# Fitting an antibody to a beta/gamma crystallin surface

A surface that mixes exposed aromatic rings, acidic side chains and amide-rich loops poses a chemical problem: a binder must cover the nonpolar patches while replacing the hydrogen bonds that polar groups make with water. Here that surface belongs to a Streptomyces killer toxin-like beta/gamma crystallin domain-containing protein from Nonomuraea. All structures and outcomes below are computed predictions, not measurements.

Target, possibly a single domain of the protein: MRKRSATLAAAAFALGFTGLTATPALAIDNVVCRDGAGFTEIHNEKRHCFANAGSADVYIADVYKINAGNNNITIIYGEYPNQNHNFKSIQINKWGEETFNPRIFVQDVIIK

Starting antibody Fv: VH: EVQLVESGGGLVQPKGSLKLSCAASGFKFVILRWNWVRQAPGKGLEWVARISSFFGGYVTYYADSVKDRFTISRDDSQSMLYLQMNNLKTEDTAMYYCVRLPDLYWGQGTSVTVSS VL: DIQMTQSPASLSASVGETVTITCRASGNINVYWAWFQQKQGKSPQLLVYNESQDLDGVPSRFSGSGSGTQYSLKINSLQPEDFGSYYCQHLVSYPRTFGGGTKLEIK

In silico complex, binder last:
């Protein structure tokens, strides 16, 4: 186990570590995606899932869709990772969805 | 145009203190995360510290080599990033850069030399 | 902490050659990685990021690939301006460690 990079503590919950929703530390986690779990989801060619309150430092390019899931979220984003003067913030309420065309670069995921 | 200008470097004796500044222009500074990265002479890059944005709650992280000696801070009204360096050691000798990470836009750095 | 082992530490190549630099992480960094170029006497610059995205101002001869724990920077048809140092970095957790660097020199 490891702290932030594993997003899951090495604590007590061996069985179904990816399936356990036990309350971890009060830090946002990048988690294995699971349908129906209510995770915040960021979609490019892949699916990136997040749980628990806090702020995740991410670097996700080519994002076309964000689902808030069971969270009120703030997203910091821009067009390109290396043209950061045009970054913006957006708030998305629980179960909300935002789509992006042209696609965006996501710098932060903040779950309230 | 975007610009990052580091300042405050210089020659300092071991156990001394120094405060580095970084003036950012052309960025939406308040919504961005900011970092210090250093490079010892002839060596590679070392990440030093980070502070999150207003939205992230101004949370700080430090490399183990500088923890409890260095303090990163920011002034969003002036678009300034700071690094307070206390109890300096010779191994802190480096060029110090402020940067968003990952980013194309780096300043030219400010040089810190810790020597008796 | 995740460590980044970059290889080779130095590399000599001729203009027009294709070279590959690799970085191995001590833990899974997924797709959260970057490559930086530093020309002698200059500040580093972001060169390649994550899922091989075209970055503004970066020549198409630079490309990155990999996932999990192993990542590569490929430079096709080297140009004189490509000689310098290259660093990988992971962005998955703190500390955000860099690889040890690769010095690319003209043969």
């Amino acid at each position: 186990m490891r702290k932030r990079s594993a997003t899951l503590a090495a604590a007590a919950f061996a069985l179904g570590f990816t399936g356990l929703t036990a309350t971890p530390a009060l830090a946002i986690d990048n988690v294995v995606c699971r349908d129906g779990a209510g995770f915040t989801e960021i979609h490019n060619e892949k699916r990136h899932c997040f749980a628990n309150a806090g702020s995740a430092d991410v670097y996700i390019a080519d994002v076309y869709k964000i689902n808030a899931g069971n969270n009120n979220i703030t997203i910091i984003y821009g067009e390109y990772p290396n043209q950061n003067h045009n970054f913006k913030s957006i708030q998305i309420n629980k179960w909300g969805e935002e789509t992006f065309n042209p696609r965006i670069f996501v710098q932060d995921v903040i779950i309230k | 145009e975007v610009q990052l200008v580091e300042s405050g470097g210089g020659l300092v004796q071991p156990k001394g203190s120094l405060k580095l500044s970084c003036a950012a222009s052309g960025f939406k500074f308040v919504i961005l995360r900011w970092n210090w990265v250093r490079q010892a002479p002839g060596k590679g890059l070392e990440w030093v510290a980070r502070i999150s944005s207003f939205f992230g709650g101004y949370v700080t992280y430090y490399a183990d080599s500088v923890k409890d000696r260095f303090t990163i801070s920011r002034d969003d009204s002036q678009s300034m990033l700071y690094l307070q360096m206390n109890n300096l050691k010779t191994e802190d000798t480096a060029m110090y850069y402020c940067v968003r990470l990952p980013d194309l836009y780096w300043g030219q750095g400010t040089s810190v030399t810790v020597s008796s | 902490d995740i460590q980044m082992t970059q290889s080779p530490a130095s590399l000599s190549a001729s203009v027009g050659e294709t070279v590959t630099i690799t970085c191995r992480a001590s833990g899974n960094i997924n797709v959260y990685w970057a490559w930086f170029q530093q020309k002698q006497g200059k500040s580093p610059q972001l060169l390649v990021y994550n899922e091989s995205q075209d970055l503004d101002g970066v020549p198409s001869r630079f490309s990155g690939s990999g996932s999990g724990t192993q990542y590569s920077l490929k430079i096709n048809s080297l140009q004189p301006e490509d000689f310098g140092s290259y660093y990988c970095q992971h962005l998955v957790s703190y500390p955000r460690t860099f690889g040890g660097g690769t010095k690319l020199e003209i043969k």

Binder residues are marked HC (heavy chain) or LC (light chain) and numbered sequentially along each chain. Residues without a chain label belong to the target. Each step is compared with the template, the best design so far.

Initially, HC R33, HC R50 and LC R96 form salt bridges with D57, while both chains surround Y59. HC I31 and HC F55 lie against I76, and HC CDR3 and LC CDR2 approach the loop from Y80 to F87.

## HC CDR3 and its LC neighbors

Step 1 makes HC D103->T, and predicted affinity is essentially unchanged. The aspartate only grazes N82 and the threonine finds no lasting partner, so the position seems to contribute little in this arrangement. The starting design remains the template.

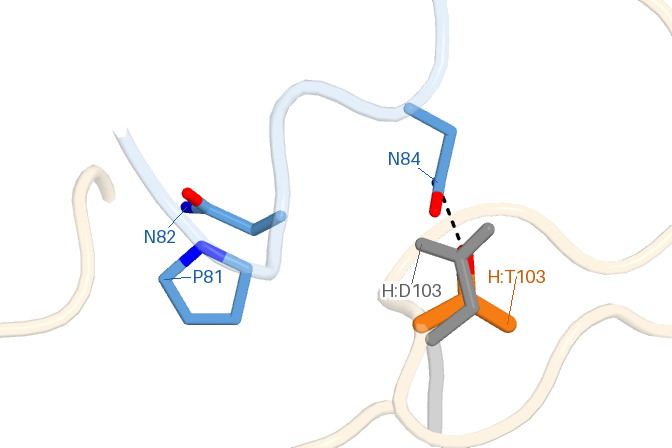
HC D103->T near P81, N82 and N84, with the old side chain gray, the new one orange and target residues blue. Dashes in these pictures mark polar contacts in a single prediction; the text follows the consensus of the predictions, so the two can differ.

Step 2 combines HC R100->S, HC L104->I, LC D56->L and LC R96->T. Predicted affinity rises, and this becomes the template. HC S100 gives up the arginine's contacts with P81, F87 and Q107 and hydrogen-bonds to N84. HC I104 makes a backbone hydrogen bond with N82, LC L56 adds contact with Y80, and LC T96 lets go of D57 and Y59.

The binder settles into a new position in which HC D103 also bonds to the N84 backbone. A closer fit to this loop plausibly outweighs the lost salt bridge, although no single substitution can be credited.

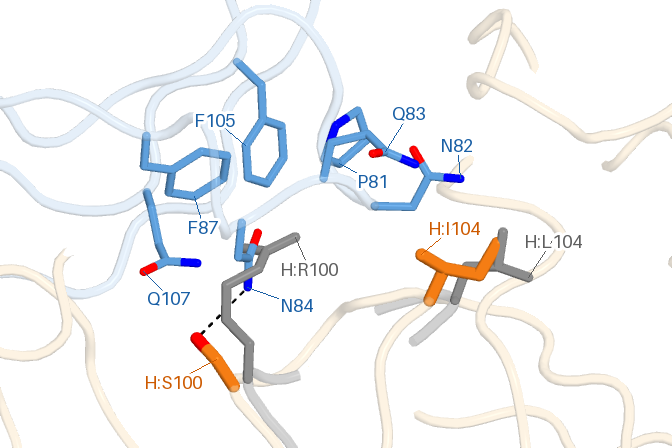
HC R100->S and HC L104->I with P81, N82, N84, F87 and Q107.

## Around D57 and Q107

In step 3, HC R33->E sharply lowers predicted affinity, and no reliable complex is modelled. The arginine forms salt bridges with D57 and D108 and hydrogen-bonds to Y59 and the Q107 backbone. Glutamate would remove these donors and probably repel both aspartates.

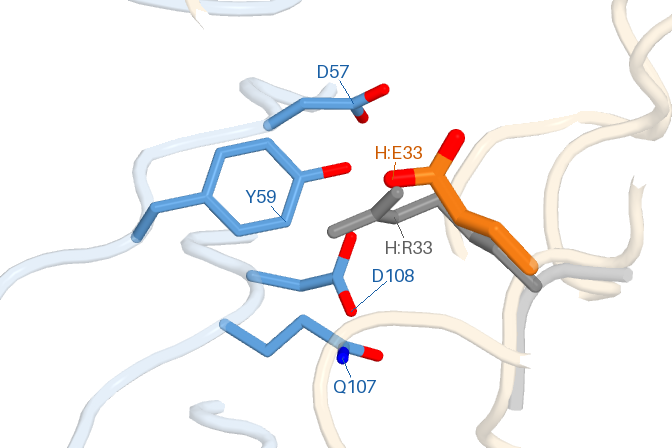
HC R33->E, overlaid on the template's pose, with D57, Y59, Q107 and D108.

Step 4, HC L101->K, is predicted to destabilize the complex greatly. The leucine lightly brushes Y59, N84 and Q107, whereas the lysine hydrogen-bonds to Q107. However, the binder moves, and HC R33 loses its packing against Y59 and Q107. The new bond apparently cannot pay for accommodating another charge and disturbing existing contacts.

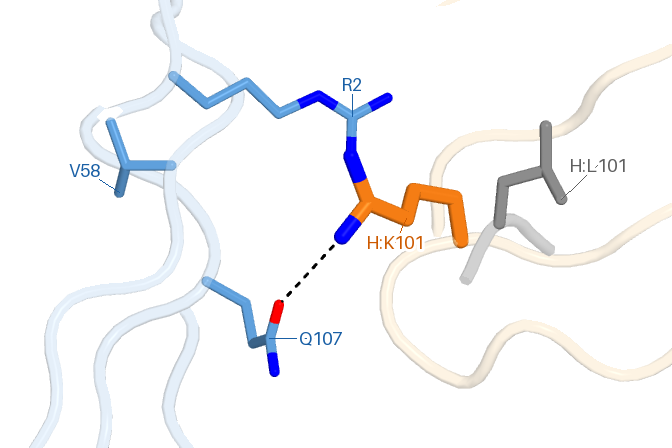
HC L101->K in the variant's pose, with R2, V58 and Q107.

## The N84 loop and neighboring strands

Step 5 introduces HC L32->Y, LC D54->T, LC L56->D and LC V92->Y, and predicted affinity falls steeply. HC Y32 adds hydrogen bonds to the backbone of N84 and H85, but HC S100 and HC D103 each lose a bond to N84. LC D56 retains only a glancing contact with Q83, giving up Y80 and N82, while LC T54 and LC Y92 have no steady partners. The tyrosine's gains may come at its neighbors' expense.

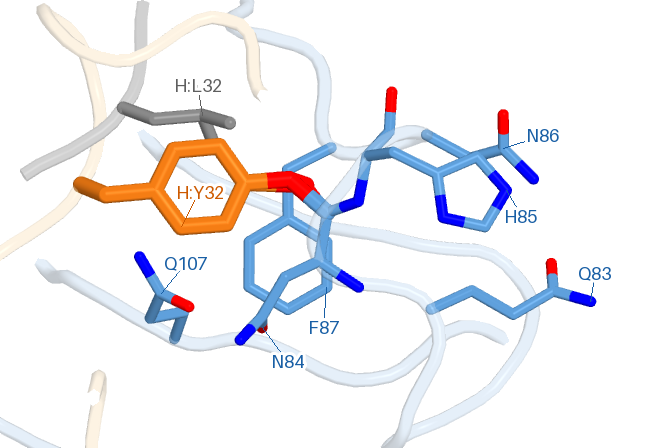
HC L32->Y beside N84, H85 and F87.

With HC G26->H, HC S100->N, HC D103->F and LC V31->L, step 6 brings a large fall in predicted affinity. HC N100 keeps a hydrogen bond to N84 but lacks the serine's backbone bond, and HC F103 abandons Q83 and N84. HC H26 and LC L31 remain marginal. Disruption at the loop is a likely cause, despite a new bond from the HC L101 backbone to N84.

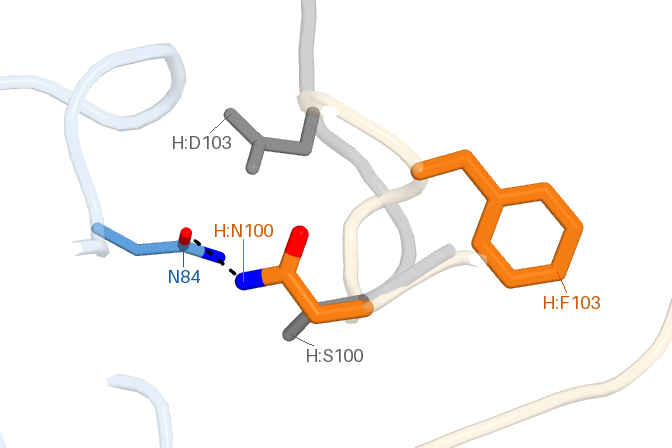
HC D103->F and HC S100->N in the variant's pose, with N84.

Step 7 makes HC F55->D, HC G57->S, LC S93->N and LC Y94->N. Predicted affinity drops heavily, leaving no trustworthy pose. In the template, HC F55 covers T74, I76 and I110, a largely nonpolar patch ill suited to aspartate, and LC Y94 hydrogen-bonds to D57. The other two positions scarcely meet the target, so the aromatic losses are the likelier explanation.

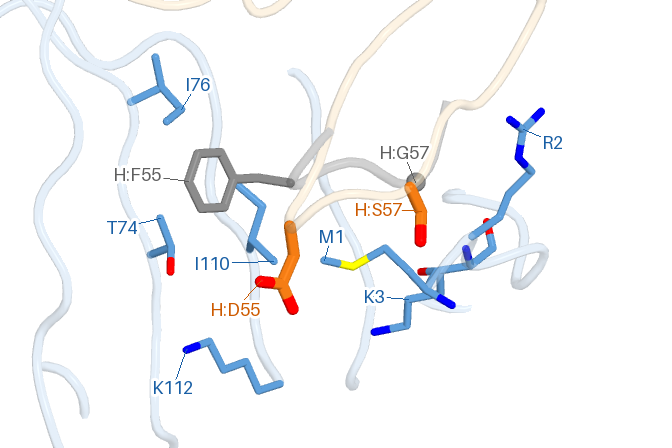
HC F55->D and HC G57->S, overlaid on the template's pose, with R2, T74, I76 and I110.

Step 8 isolates HC D103->F, which is predicted to destabilize the complex. Phenylalanine cannot reproduce the aspartate's hydrogen bonds to the Q83 and N84 backbone, and HC S100 loses its backbone bond to N84 as well. The decline is smaller than in step 6, suggesting that the other substitutions there add to the cost.

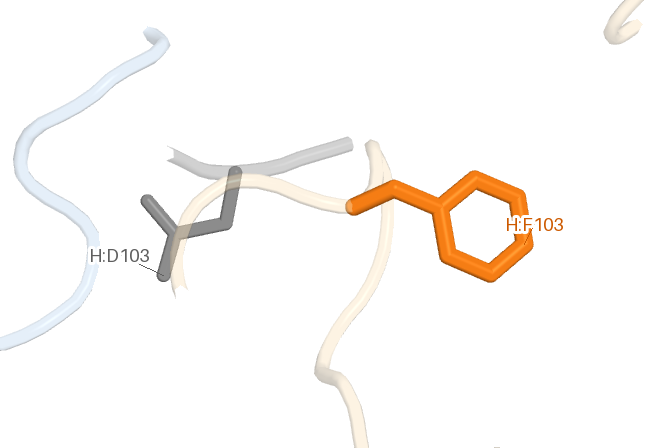
HC D103->F in the variant's pose, with no target residue near enough to draw.

Predicted affinity falls in step 9, which combines HC I31->L, HC G57->N, HC P102->I and HC Y105->L. HC L31 keeps I76 and K88 but loses F87. HC I102 gains F105 but loses the proline's backbone bond to N84, HC L105 leaves H85, and HC N57 makes no steady contact. HC S100 and HC D103 also lose bonds to N84, so even these mostly nonpolar exchanges appear to unsettle the loop.

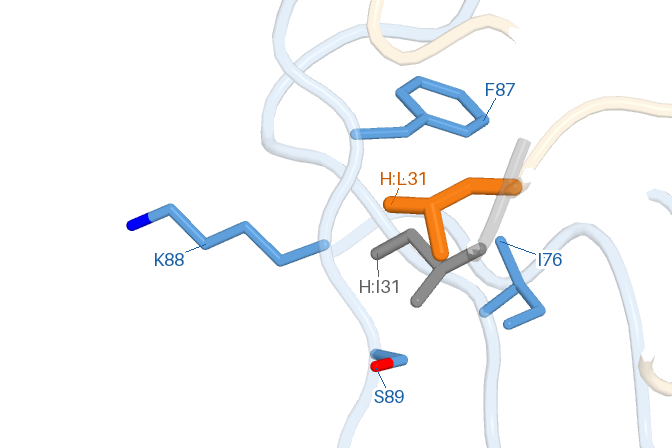
HC I31->L with I76, F87, K88 and S89.

In step 10, HC D103->G lowers predicted affinity. Glycine only skims P81 and N84, without the aspartate's hydrogen bonds. Since removing the side chain and enlarging it both hurt, those bonds probably matter more than size. Threonine was tolerated in step 1, but before these bonds had formed: a position's value can depend on its surroundings.

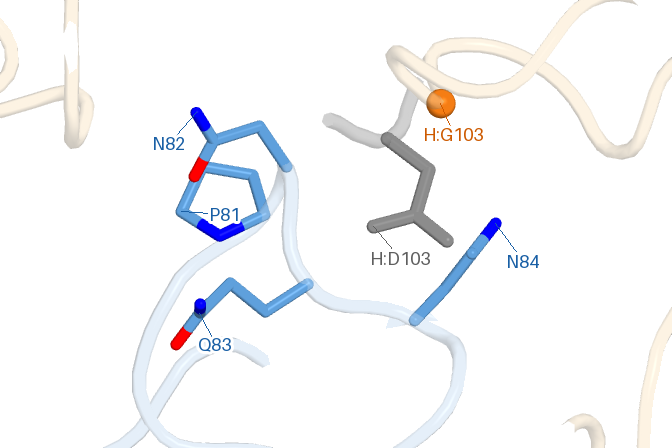
HC D103->G with P81, N82, Q83 and N84.

HC F27->T, in step 11, is predicted to destabilize the complex. The phenylalanine rests against N84 and H85, while the shorter threonine hardly reaches H85. HC D103 also loses its bond to the N84 backbone, suggesting that the ring helps hold the loop against its polar partners.

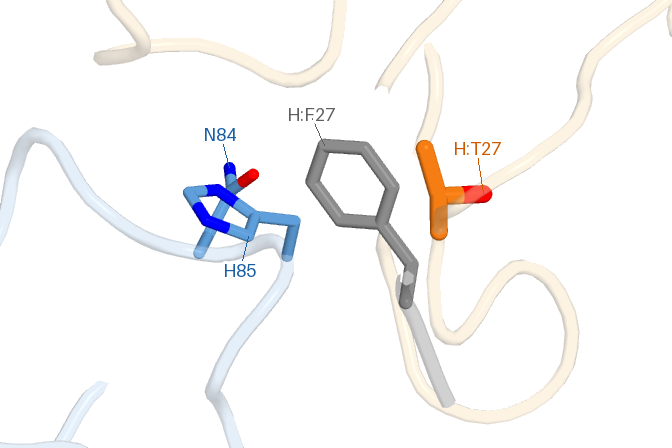
HC F27->T with N84 and H85.

Step 12 brings HC D103->H, LC V31->P, LC L56->E and LC Y94->F, with a large loss of predicted affinity. HC H103 disengages from the loop. LC E56 keeps N82 and Q83 but loses Y80, and LC F94 lacks the hydroxyl that bonds to D57. LC P31 gives up only a faint contact with K46. The cost may be spread over several sites.

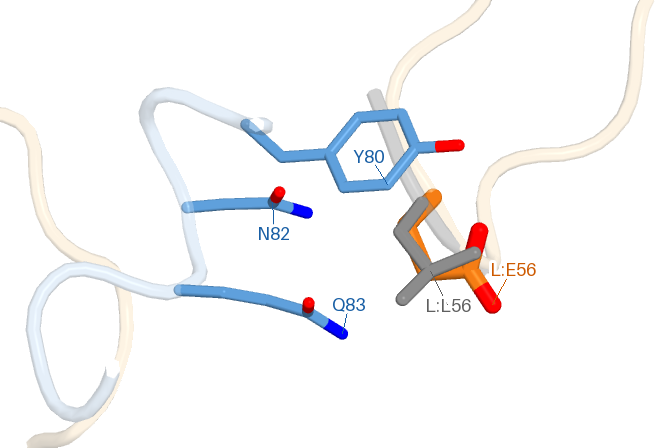
LC L56->E with Y80, N82 and Q83.

In step 13, HC L32->D, HC G56->Y, HC D103->M and LC L56->V are predicted to destabilize the complex severely, and no dependable pose emerges. Judging from the template, HC D32 would put charge against F87, HC M103 would forfeit the loop hydrogen bonds, and LC V56 might fall short of Y80. HC Y56 adds bulk near S55. Their separate effects are unresolved.

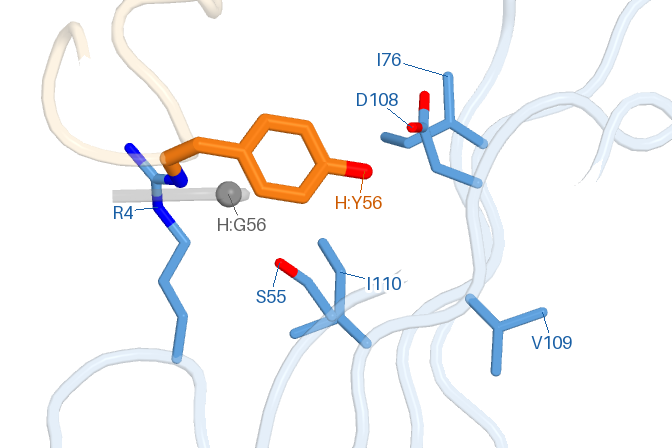
HC G56->Y with S55, I76, D108 and I110.

## The surface around Y59

Step 14 makes HC L32->F, HC F54->K, LC Y32->R and LC V92->Y, and predicted affinity plunges, again without a credible bound structure. LC R32 removes a ring that lies against D29 and Y59, and HC F32 may crowd N84 and F87. HC F54 and LC V92 have little or no target contact in the template, so contacts do not reveal their part.

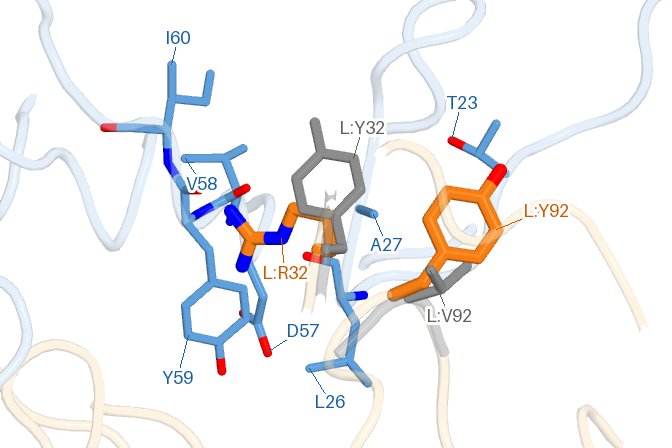
LC Y32->R and LC V92->Y, overlaid on the template's pose, with L26, V58, Y59 and I60.

Combining HC F27->Y, HC I31->L, HC R50->Q and LC S93->G in step 15 greatly reduces predicted affinity. HC Q50 loses the salt bridge to D57, HC Y27 leaves N84 and H85, and HC R33 releases Y59. HC L31 now meets A56 and D57, while LC G93 approaches N84 and F87. These distant new partners indicate a substantial reorientation, perhaps helped by the weakened hold on D57.

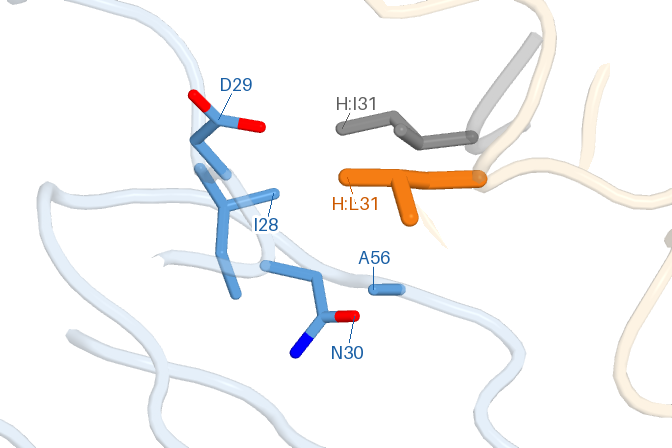
HC I31->L in the variant's pose, with I28, D29, N30 and A56.

Step 16 joins HC P102->H, LC Y49->L, LC L55->N and LC Y94->L, and predicted affinity falls sharply. HC H102 touches D57 and Y59 but loses the bond to N84. LC L49 retains only Y59, LC N55 trades P81 and N82 for Y80, and LC L94 cannot hydrogen-bond to D57. Although LC N50 gains a bond to the Y59 backbone, the hold on both D57 and the loop seems to suffer.

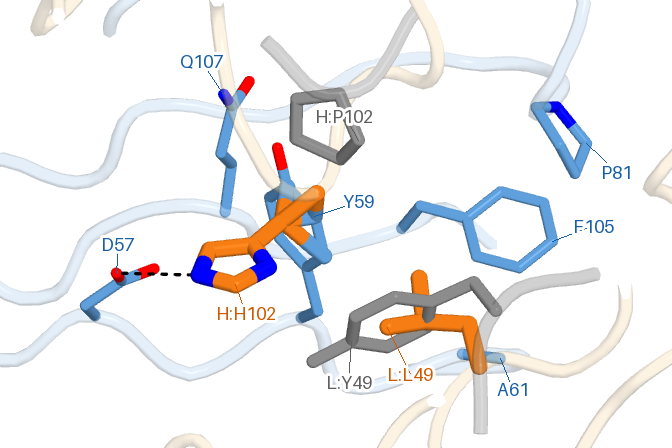
HC P102->H and LC Y49->L with D57, Y59, A61, P81 and F105.

Step 17 makes LC Y49->L alone. Predicted affinity rises, and the variant becomes the template. This framework leucine gives up A61 and the tyrosine's hydrogen bond to the Y59 backbone, but keeps Y59 and F105 and adds P81. LC N50 takes over the backbone bond. A smaller nonpolar side chain apparently fits better when a neighbor supplies the polar contact, and the loss in step 16 probably arises from the accompanying substitutions.

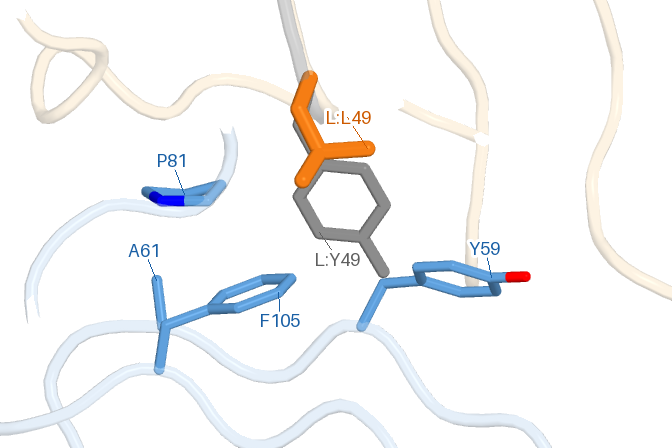
LC Y49->L with Y59, A61, P81 and F105.

## What the target asks of a binder

The best design comes from step 17, with predicted affinity far above the start and a confidently modelled interface. It carries HC R100->S, HC L104->I, LC Y49->L, LC D56->L and LC R96->T.

Final sequence: VH: EVQLVESGGGLVQPKGSLKLSCAASGFKFVILRWNWVRQAPGKGLEWVARISSFFGGYVTYYADSVKDRFTISRDDSQSMLYLQMNNLKTEDTAMYYCVSLPDIYWGQGTSVTVSS VL: DIQMTQSPASLSASVGETVTITCRASGNINVYWAWFQQKQGKSPQLLVLNESQDLLGVPSRFSGSGSGTQYSLKINSLQPEDFGSYYCQHLVSYPTTFGGGTKLEIK

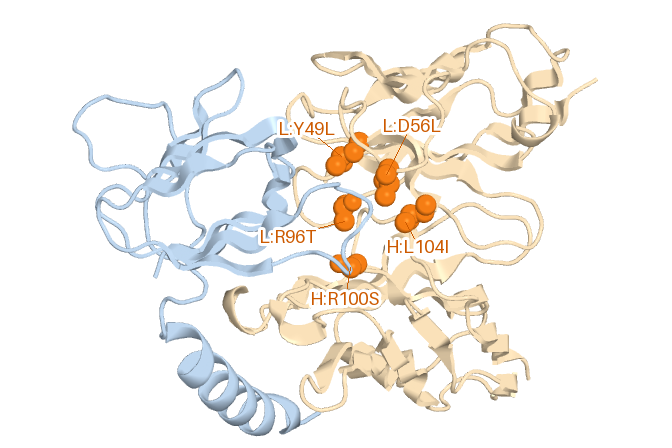
The whole final complex, with the target pale blue, the binder pale orange and side chains that differ from the start as orange spheres.

At D57 and D108, the predictions favor positive charge, most clearly from HC R33, with HC R50 and the LC Y94 hydroxyl supporting D57. At N84, they favor compact hydrogen-bonding side chains, HC D103 and HC S100, with the ring of HC F27 nearby against H85.

Around these polar sites, the favored designs provide nonpolar cover: LC L49 against Y59, P81 and F105, LC L56 against Y80, HC I31 and HC L32 against F87, and HC F55 against T74 and I110. Apart from LC L49, these preferences rest on combined substitutions and are less certain.

The predictions argue against an acid at HC position 33, lysine at HC position 101, a small replacement for HC F27, and replacements for HC D103 that forfeit its bonds. Above all, they disfavor gaining a contact at the price of the networks around D57 and N84.